An arginine flanked a leucine-rich helical surface on the target, a HEAT repeat domain-containing protein from Nitrospirota, and faced a minibinder of 69 residues. All structures here were modeled, so every effect on binding should be read as a prediction.

Target sequence: MLENNEYHIDGLESVVPALKELLATTLQRALGDKQHRIRGMAASHLGALQDLSAVPLLVKALDDDHAYVRACAALGLGRLRATEARERLKAAMEHDWDQTVRSRAREALERMRS

Starting binder sequence: MDDEEFKEKLVRAVDELLEDFDDMDDEEKRERLRRFFRIFFRFLGLEELMDDEVIEMLVDEFLEYRDER

The predicted pose of the binder on its target:
Amino acid sequence: MLENNEYHIDGLESVVPALKELLATTLQRALGDKQHRIRGMAASHLGALQDLSAVPLLVKALDDDHAYVRACAALGLGRLRATEARERLKAAMEHDWDQTVRSRAREALERMRS
Amino acid sequence: MDDEEFKEKLVRAVDELLEDFDDMDDEEKRERLRRFFRIFFRFLGLEELMDDEVIEMLVDEFLEYRDER
């Protein structure tokens, strides 16, 4: 199978760790943005990036006043398998007013089971 | 590595990949960085999470690193 190199830059591999750190720093800052859309996007992206240092911030985001952000935080914590968030996710699954938040919290807890 | 050392290493590494970057005006620099970060996202297989606001935030943060002392 031939690889498509249309968007390749020679040497990109060598800077990937530093660029991932930049991305993680940028997204962690975005968790405090005034717009809930940006906070939720950041929470989801931090999970996809596998940035374990963001776990405390994602746990805090489970208390966000906007349901979208809480749902994204649960998704991110599930992607990180952040077992220290288990009790908070269980509370969200059982008691959050928003159906999407409850569903995301359930999914996150299921991911944490081996 | 302290924050200043990290910033210097990141800027130097990216500058080596972006020939003639310093000769560009501000808008050209931003567009070049947008293309660079899109390639980065695709290289990692993260293009489903790529969006214009994340790209702009990365561009802003990188340019701030270049100007910081």
């Amino acid at each position: 199978m031939l690889e498509n190199n249309e968007y390749h830059i020679d040497g990109l591999e060598s800077v990937v760790p530093a660029l991932k750190e930049l991305l993680a720093t940028t997204l962690q800052r975005a968790l405090g943005d005034k717009q809930h859309r940006i906070r939720g996007m950041a929470a989801s992206h931090l999970g996809a990036l596998q940035d374990l240092s963001a776990v405390p911030l994602l746990v805090k985001a489970l208390d966000d006043d906007h349901a979208y952000v809480r749902a994204c935080a649960a998704l991110g914590l599930g992607r990180l398998r952040a077992t220290e968030a288990r009790e908070r996710l269980k509370a969200a699954m059982e008691h959050d007013w928003d159906q999407t938040v409850r569903s995301r919290a359930r999914e996150a807890l299921e991911r944490m089971r081996s | 590595m302290d924050d200043e050392e990290f910033k210097e290493k990141l800027v130097r590494a990216v500058d080596e990949l972006l020939e003639d970057f310093d000769d560009m005006d501000d808008e050209e620099k931003r567009e070049r960085l947008r293309r660079f970060f899109r390639i980065f996202f695709r290289f990692l297989g993260l293009e489903e999470l790529m969006d214009d606001e994340v790209i702009e935030m990365l561009v802003d943060e990188f340019l701030e690193y270049r100007d910081e002392r």

The binder's three helices laid mostly nonpolar side chains against the target, while acidic residues on its third helix met target Arg29 and Arg37. Each variant was compared with the baseline, the best design up to that point. Substitutions were always in the binder.

The first variant had valine in place of Leu17, leucine in place of Phe36 and isoleucine in place of Val54. The originals touched, respectively, target Ile9, Gly11 and Val15; Ile9, Leu12 and Leu19; and Met41. It was a poorer predicted binder. Val17 shifted to target Leu2 and Ile54 to Leu27, while Leu36 only grazed Leu12. Thinner packing around target Ile9 may have contributed.

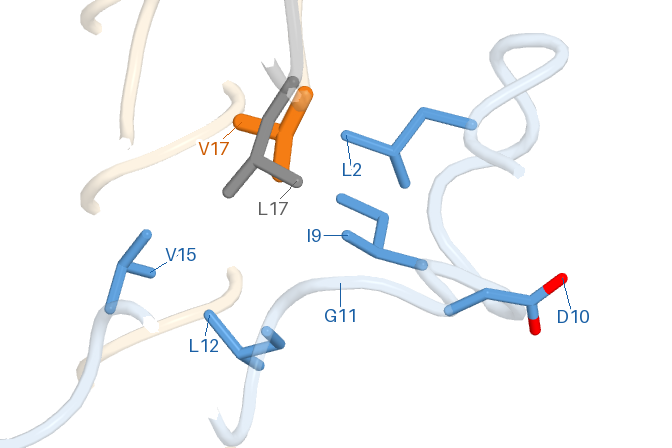
Valine in place of Leu17 near target Leu2, Ile9 and Val15, with the old side chain gray, the new orange and the target blue. Each close-up shows one of several predicted models, with close polar atoms joined by dashes; the text goes by what most predictions agree on, which may be fewer bonds.

Valine in place of Leu17 was next combined with lysine in place of Phe6, which lay on target Ala18 and Glu21, and methionine in place of Leu58, which covered Leu22, Leu23 and Thr26. This too was a poorer predicted binder. Met58 kept its predecessor's contacts, but Val17 moved to target Tyr7. Lys6 paired with target Glu21 and left Ala18, perhaps a poor exchange of nonpolar packing for a salt bridge.

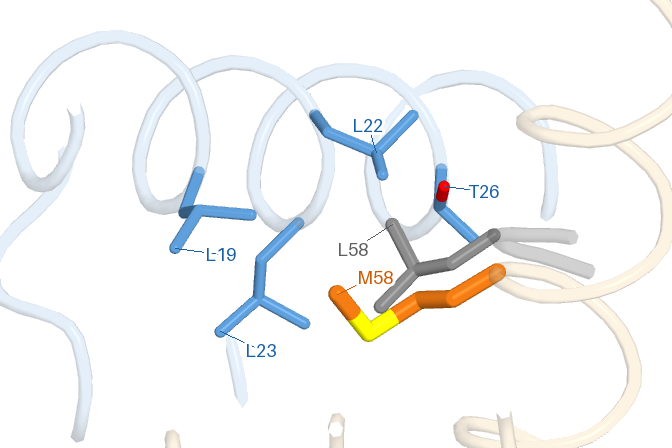
Methionine in place of Leu58, beside target Leu22, Leu23 and Thr26.

Another variant carried leucine in place of Phe37, isoleucine in place of Leu44 and lysine in place of Glu53, whose partners had been target Leu22, Lys20 and Arg37, respectively. A far poorer predicted binder resulted, and it could not be placed reliably on the target. Setting a positive charge opposite an arginine was one plausible cause.

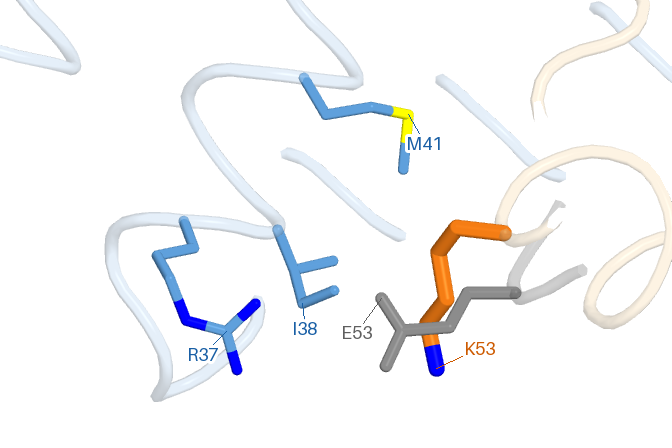
Lysine in place of Glu53, near target Arg37 and Ile38.

Aspartate in place of Glu53, the partner of target Arg37, came with leucine in place of Met57, which touched Ala30, and methionine in place of Leu58, over Leu22, Leu23 and Thr26. This better predicted binder became the baseline. Asp53 kept the salt bridge and added target Ile38, Met58 held the same patch, and Leu57 made only light contacts. The shorter acid may have fitted more snugly, though its effect was not isolated.

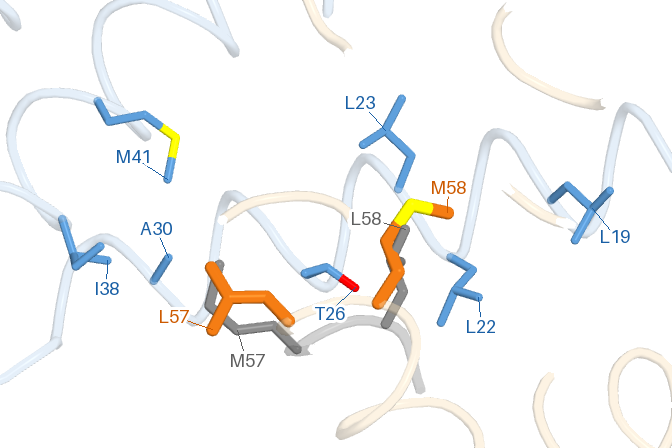
Methionine in place of Leu58 and leucine in place of Met57, near target Leu23, Thr26 and Ala30.

Tyrosine in place of Asp51, which brushed target Met41 and His45, joined isoleucine in place of Met58, on the leucine patch, and glutamine in place of Glu61, which touched target Leu22 and paired with Arg29. The variant was a much poorer predicted binder. Tyr51 rested on target His45, Ile58 kept the patch, and Gln61 hydrogen-bonded to Arg29. These contacts explained little, although binder Leu17 also lost target Gly11 and Val15.

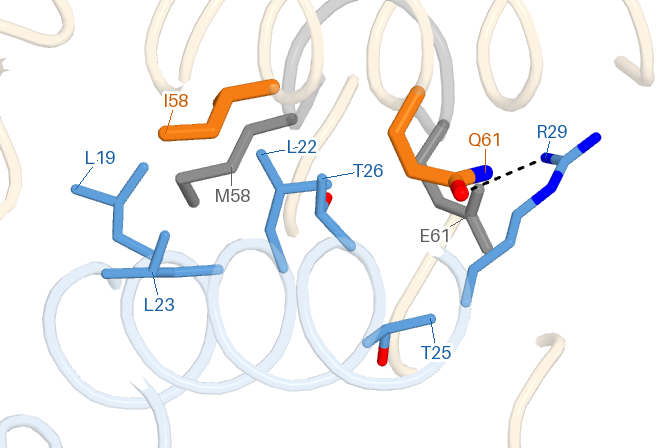
Glutamine in place of Glu61 and isoleucine in place of Met58, near target Leu22, Thr26 and Arg29.

The next variant had isoleucine in place of Val54, a neighbor of target Met41, with aspartate in place of Glu61 and lysine in place of Glu64, both partners of target Arg29. It was a comparable predicted binder, and the baseline stayed. Ile54 added target Leu27, and Asp61 kept Arg29 while hydrogen-bonding to Thr26. Lys64 made no lasting contact, so gains and losses may have canceled.

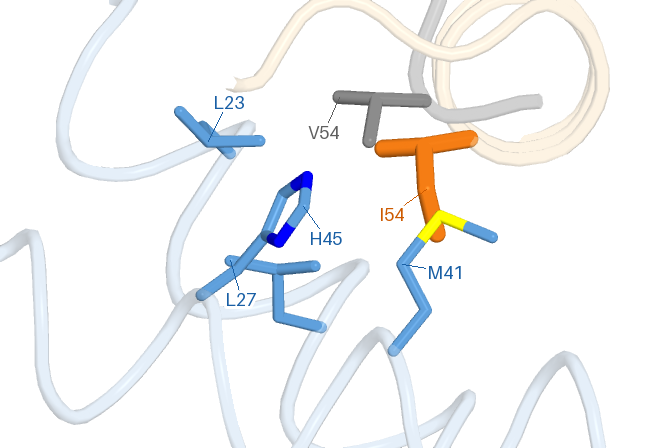
Isoleucine in place of Val54, near target Leu27 and Met41.

The binder's loops received valine in place of Leu18, phenylalanine in place of Leu46 and isoleucine in place of Leu49. The first had grazed target Ile9, the second had grazed target Leu23 and Leu49, and the third lay on target His45 and Leu49. Together they gave a poorer predicted binder. Phe46 gained packing, but Val18 disengaged and Ile49 traded target Leu49 for Leu23. Binder Leu17 also lost target Ile9 and Val15, suggesting a shifted fit.

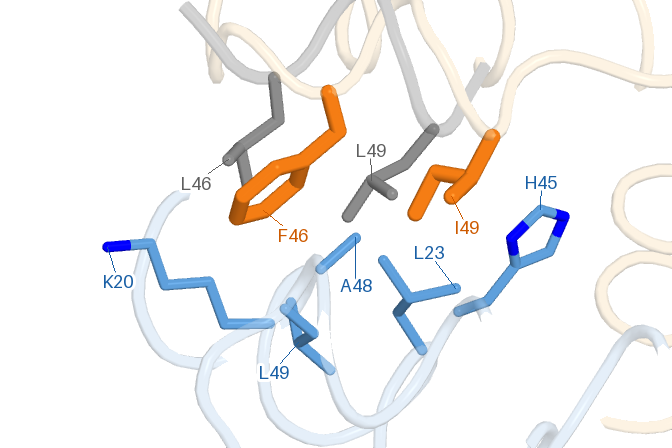
Isoleucine in place of Leu49 and phenylalanine in place of Leu46, near target Leu23, His45 and Leu49.

Methionine in place of both Arg32 and Ile39 accompanied tryptophan in place of Glu61, the partner of target Arg29. Both of the first two had touched target Tyr7, and Ile39 also Ile9. The outcome was a far poorer predicted binder. Met32 lost contact, Met39 moved to target Leu2 and Leu12, and Trp61 lay against Leu22 and Arg29. Its ring offered the arginine no salt bridge and may have displaced binder Tyr65, which left target Leu22.

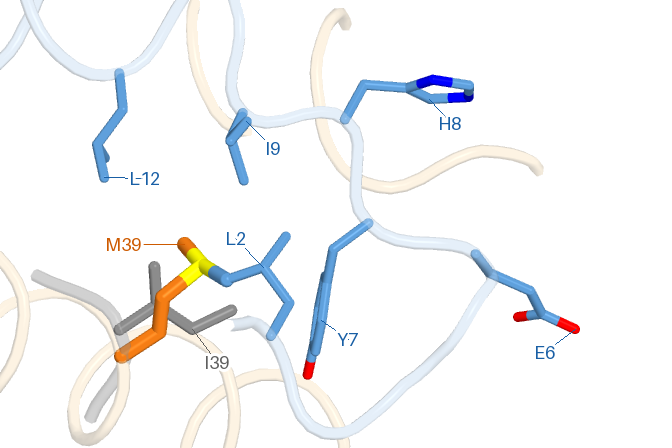
Methionine in place of Ile39, near target Leu2, Tyr7, Ile9 and Leu12.

Tyrosine in place of Leu10, which covered target Ala18 and Leu22, was tried with methionine in place of Phe37, on Leu19 and Leu22, and aspartate in place of Arg42, paired with target Glu6. This was a much poorer predicted binder, with no dependable bound arrangement. Disturbed central packing or repulsion between acids could have been responsible.

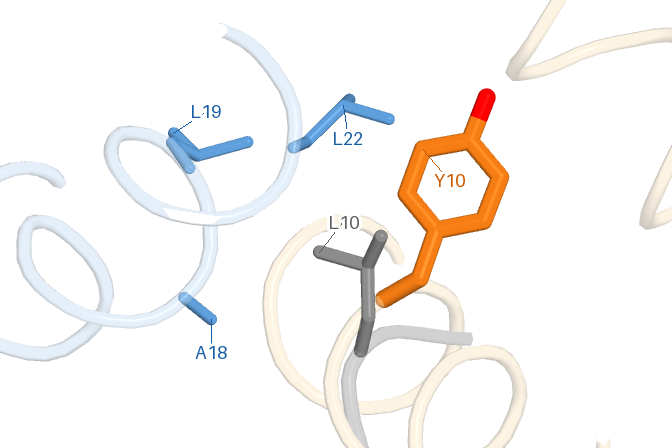
Tyrosine in place of Leu10, near target Ala18, Leu19 and Leu22.

Leucine in place of Phe36, which touched target Ile9, Leu12 and Leu19, returned alongside asparagine in place of Glu61, which met Leu22 and Arg29. The pair made a better predicted binder and formed the new baseline. Leu36 touched the target only lightly, while Asn61 hydrogen-bonded to both Thr26 and Arg29. Aspartate had reached both too, suggesting that a short polar side chain suited this spot.

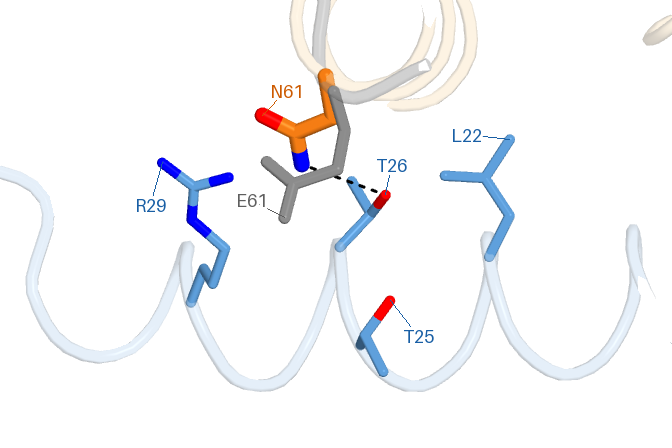
Asparagine in place of Glu61, beside target Thr26 and Arg29.

Valine in place of Leu18, now against target Tyr7, was paired with isoleucine in place of Leu44, against Val16 and Lys20. The variant was neither a better nor a poorer predicted binder and was not kept. Val18 disengaged and Ile44 retained only target Val16, so the lost contacts apparently mattered little.

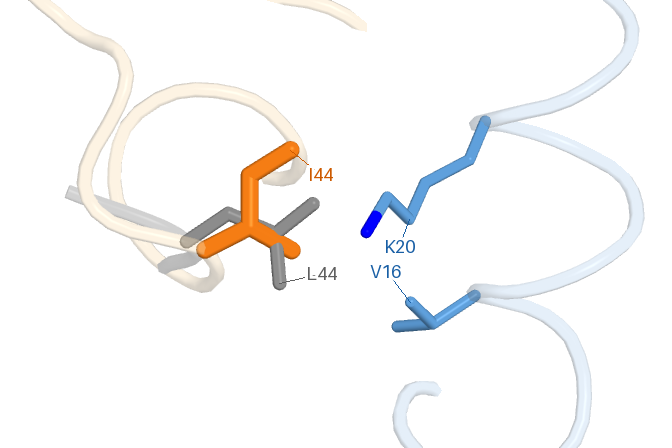
Isoleucine in place of Leu44, near target Val16 and Lys20.

Threonine in place of Phe6, then on target Glu21 and Leu22, came with tryptophan in place of Arg42, then paired with target Glu3, and valine in place of the lightly engaged Leu57. A far poorer predicted binder emerged, and its placement was uncertain. Losing the ring, the charge or both may have been costly.

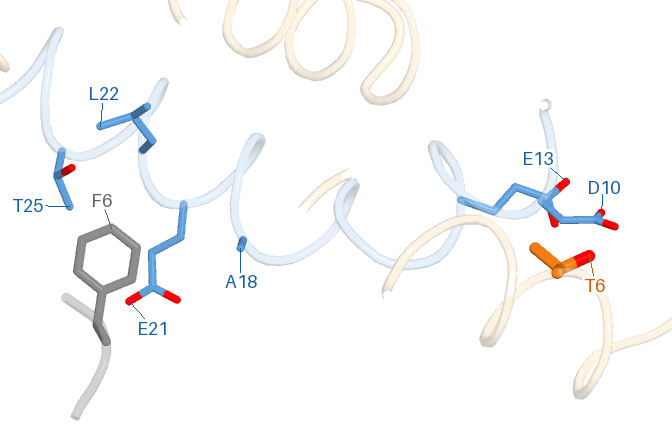
Threonine in place of Phe6, drawn on the baseline complex near target Ala18, Glu21 and Leu22.

Isoleucine in place of Leu17, on target Gly11 and Val15, was combined with phenylalanine in place of Leu49, which packed against target His45 and Leu49 and hydrogen-bonded to the histidine through the backbone. This was a poorer predicted binder. Ile17 kept only target Val15. Phe49 added target Ala48 but lost the hydrogen bond, perhaps because its bulk shifted the loop.

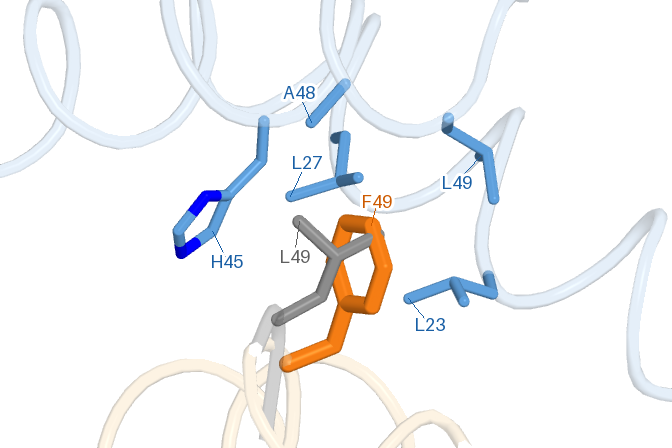
Phenylalanine in place of Leu49, near target His45, Ala48 and Leu49.

Serine in place of the same Leu49 joined tyrosine in place of Asn61, the partner of target Thr26 and Arg29. Again the variant was a poorer predicted binder. Ser49 scarcely reached target His45, and Tyr61 lay on Thr26 and Arg29 without the hydrogen bonds. Each site had arguably received the wrong chemistry, one polar for nonpolar and the other bulky for compact.

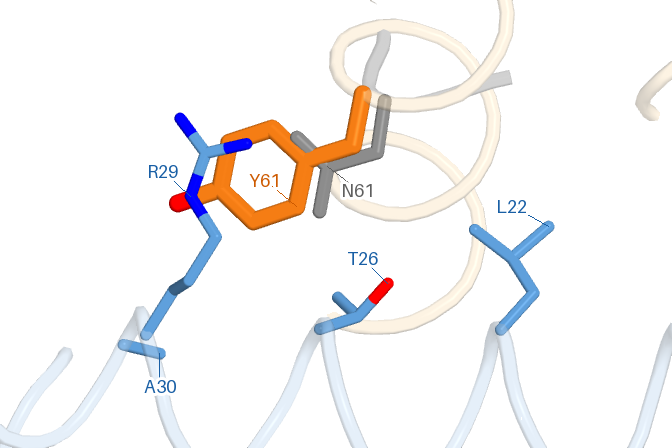
Tyrosine in place of Asn61, beside target Thr26 and Arg29.

Valine in place of Leu17, on target Gly11 and Val15, was tried with glutamate in place of both Ile39, on Tyr7, and Leu44, on Val16 and Lys20. The result was a better predicted binder, which became the baseline. Val17 held both contacts this time, and Glu39 touched target Ile9. Glu44 kept target Val16 and formed a salt bridge with Lys20, a likely contribution because glutamate offers both a short carbon chain and a charged tip.

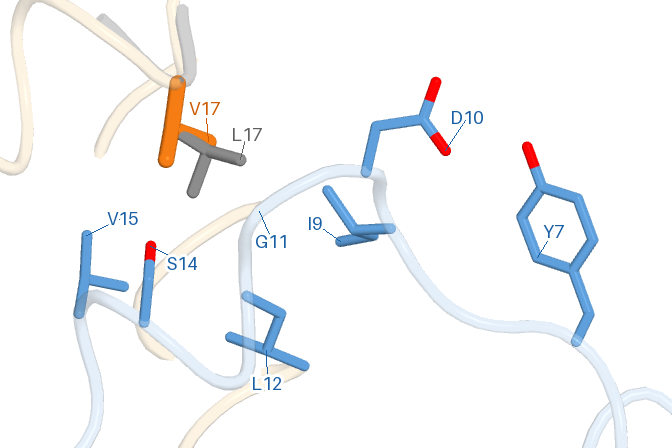
Valine in place of Leu17, near target Gly11 and Val15.

Arginine in place of Phe6, on target Glu21 and Leu22, accompanied leucine in place of Glu39, on Ile9, and glutamine in place of Asp53, on Arg37 and Ile38. They produced a poorer predicted binder. Arg6 paired with target Glu21 but left Leu22, Leu39 merely brushed Leu12, and Gln53 lost the salt bridge. As with lysine, charge seemed an inadequate replacement for the ring of Phe6.

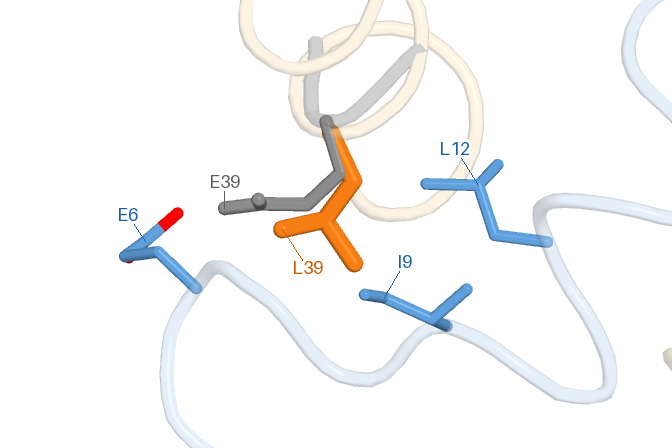
Leucine in place of Glu39, near target Ile9 and Leu12.

Alanine in place of Leu10, on target Ala18 and Leu22, came with isoleucine in place of Phe41, on Leu23, and histidine in place of Glu44, paired with Lys20. This variant was also a poorer predicted binder. Ala10 and Ile41 made no lasting contact, probably being too short, and His44 touched target Val16 and Lys20 without a salt bridge.

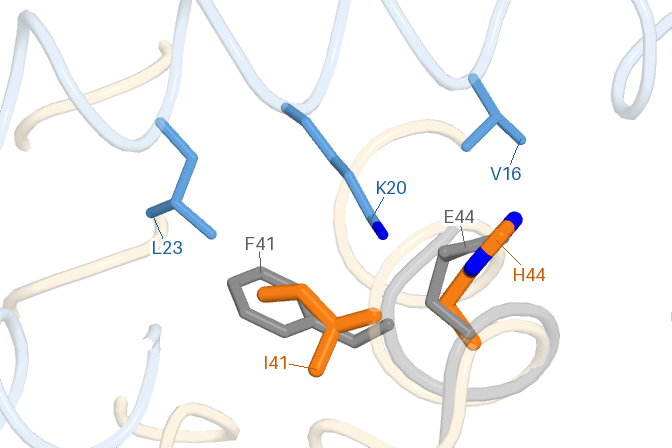
Histidine in place of Glu44 and isoleucine in place of Phe41, near target Val16, Lys20 and Leu23.

The best design overall carried Val17, Leu36, Glu39, Glu44, Asp53, Leu57, Met58 and Asn61. It was a far better predicted binder than the start, with a confidently modeled interface.

Final binder sequence: MDDEEFKEKLVRAVDEVLEDFDDMDDEEKRERLRRLFREFFRFEGLEELMDDDVIELMVDNFLEYRDER

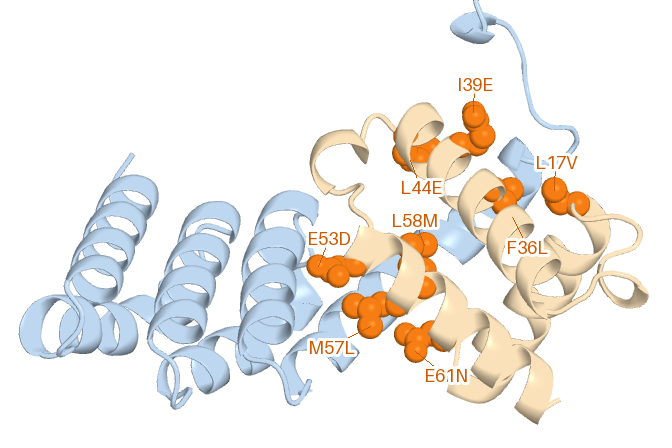
The final complex, with the target pale blue, the binder pale orange and the substituted side chains as orange spheres.

The predictions favored a nonpolar center, with binder Phe6, Leu10, Phe37, Phe40, Phe41 and Met58 covering target Leu19, Leu22 and Leu23. Binder Phe43 and Tyr65 extended that surface, though neither they nor Phe40 were varied. Leucine was preferred at binder position 49, beside target His45. Around the rim, the predictions favored acids at positions 44 and 53, facing target Lys20 and Arg37, and a short hydrogen-bonding residue at 61, facing Thr26 and Arg29.

They disfavored variants that shrank the central side chains, put a positive charge at 6 or 53, placed an aromatic ring at 61 or removed Arg42. Because substitutions came in groups, these preferences remained inferences: Val17, Leu36 and Met58 each appeared in both better and poorer predicted binders.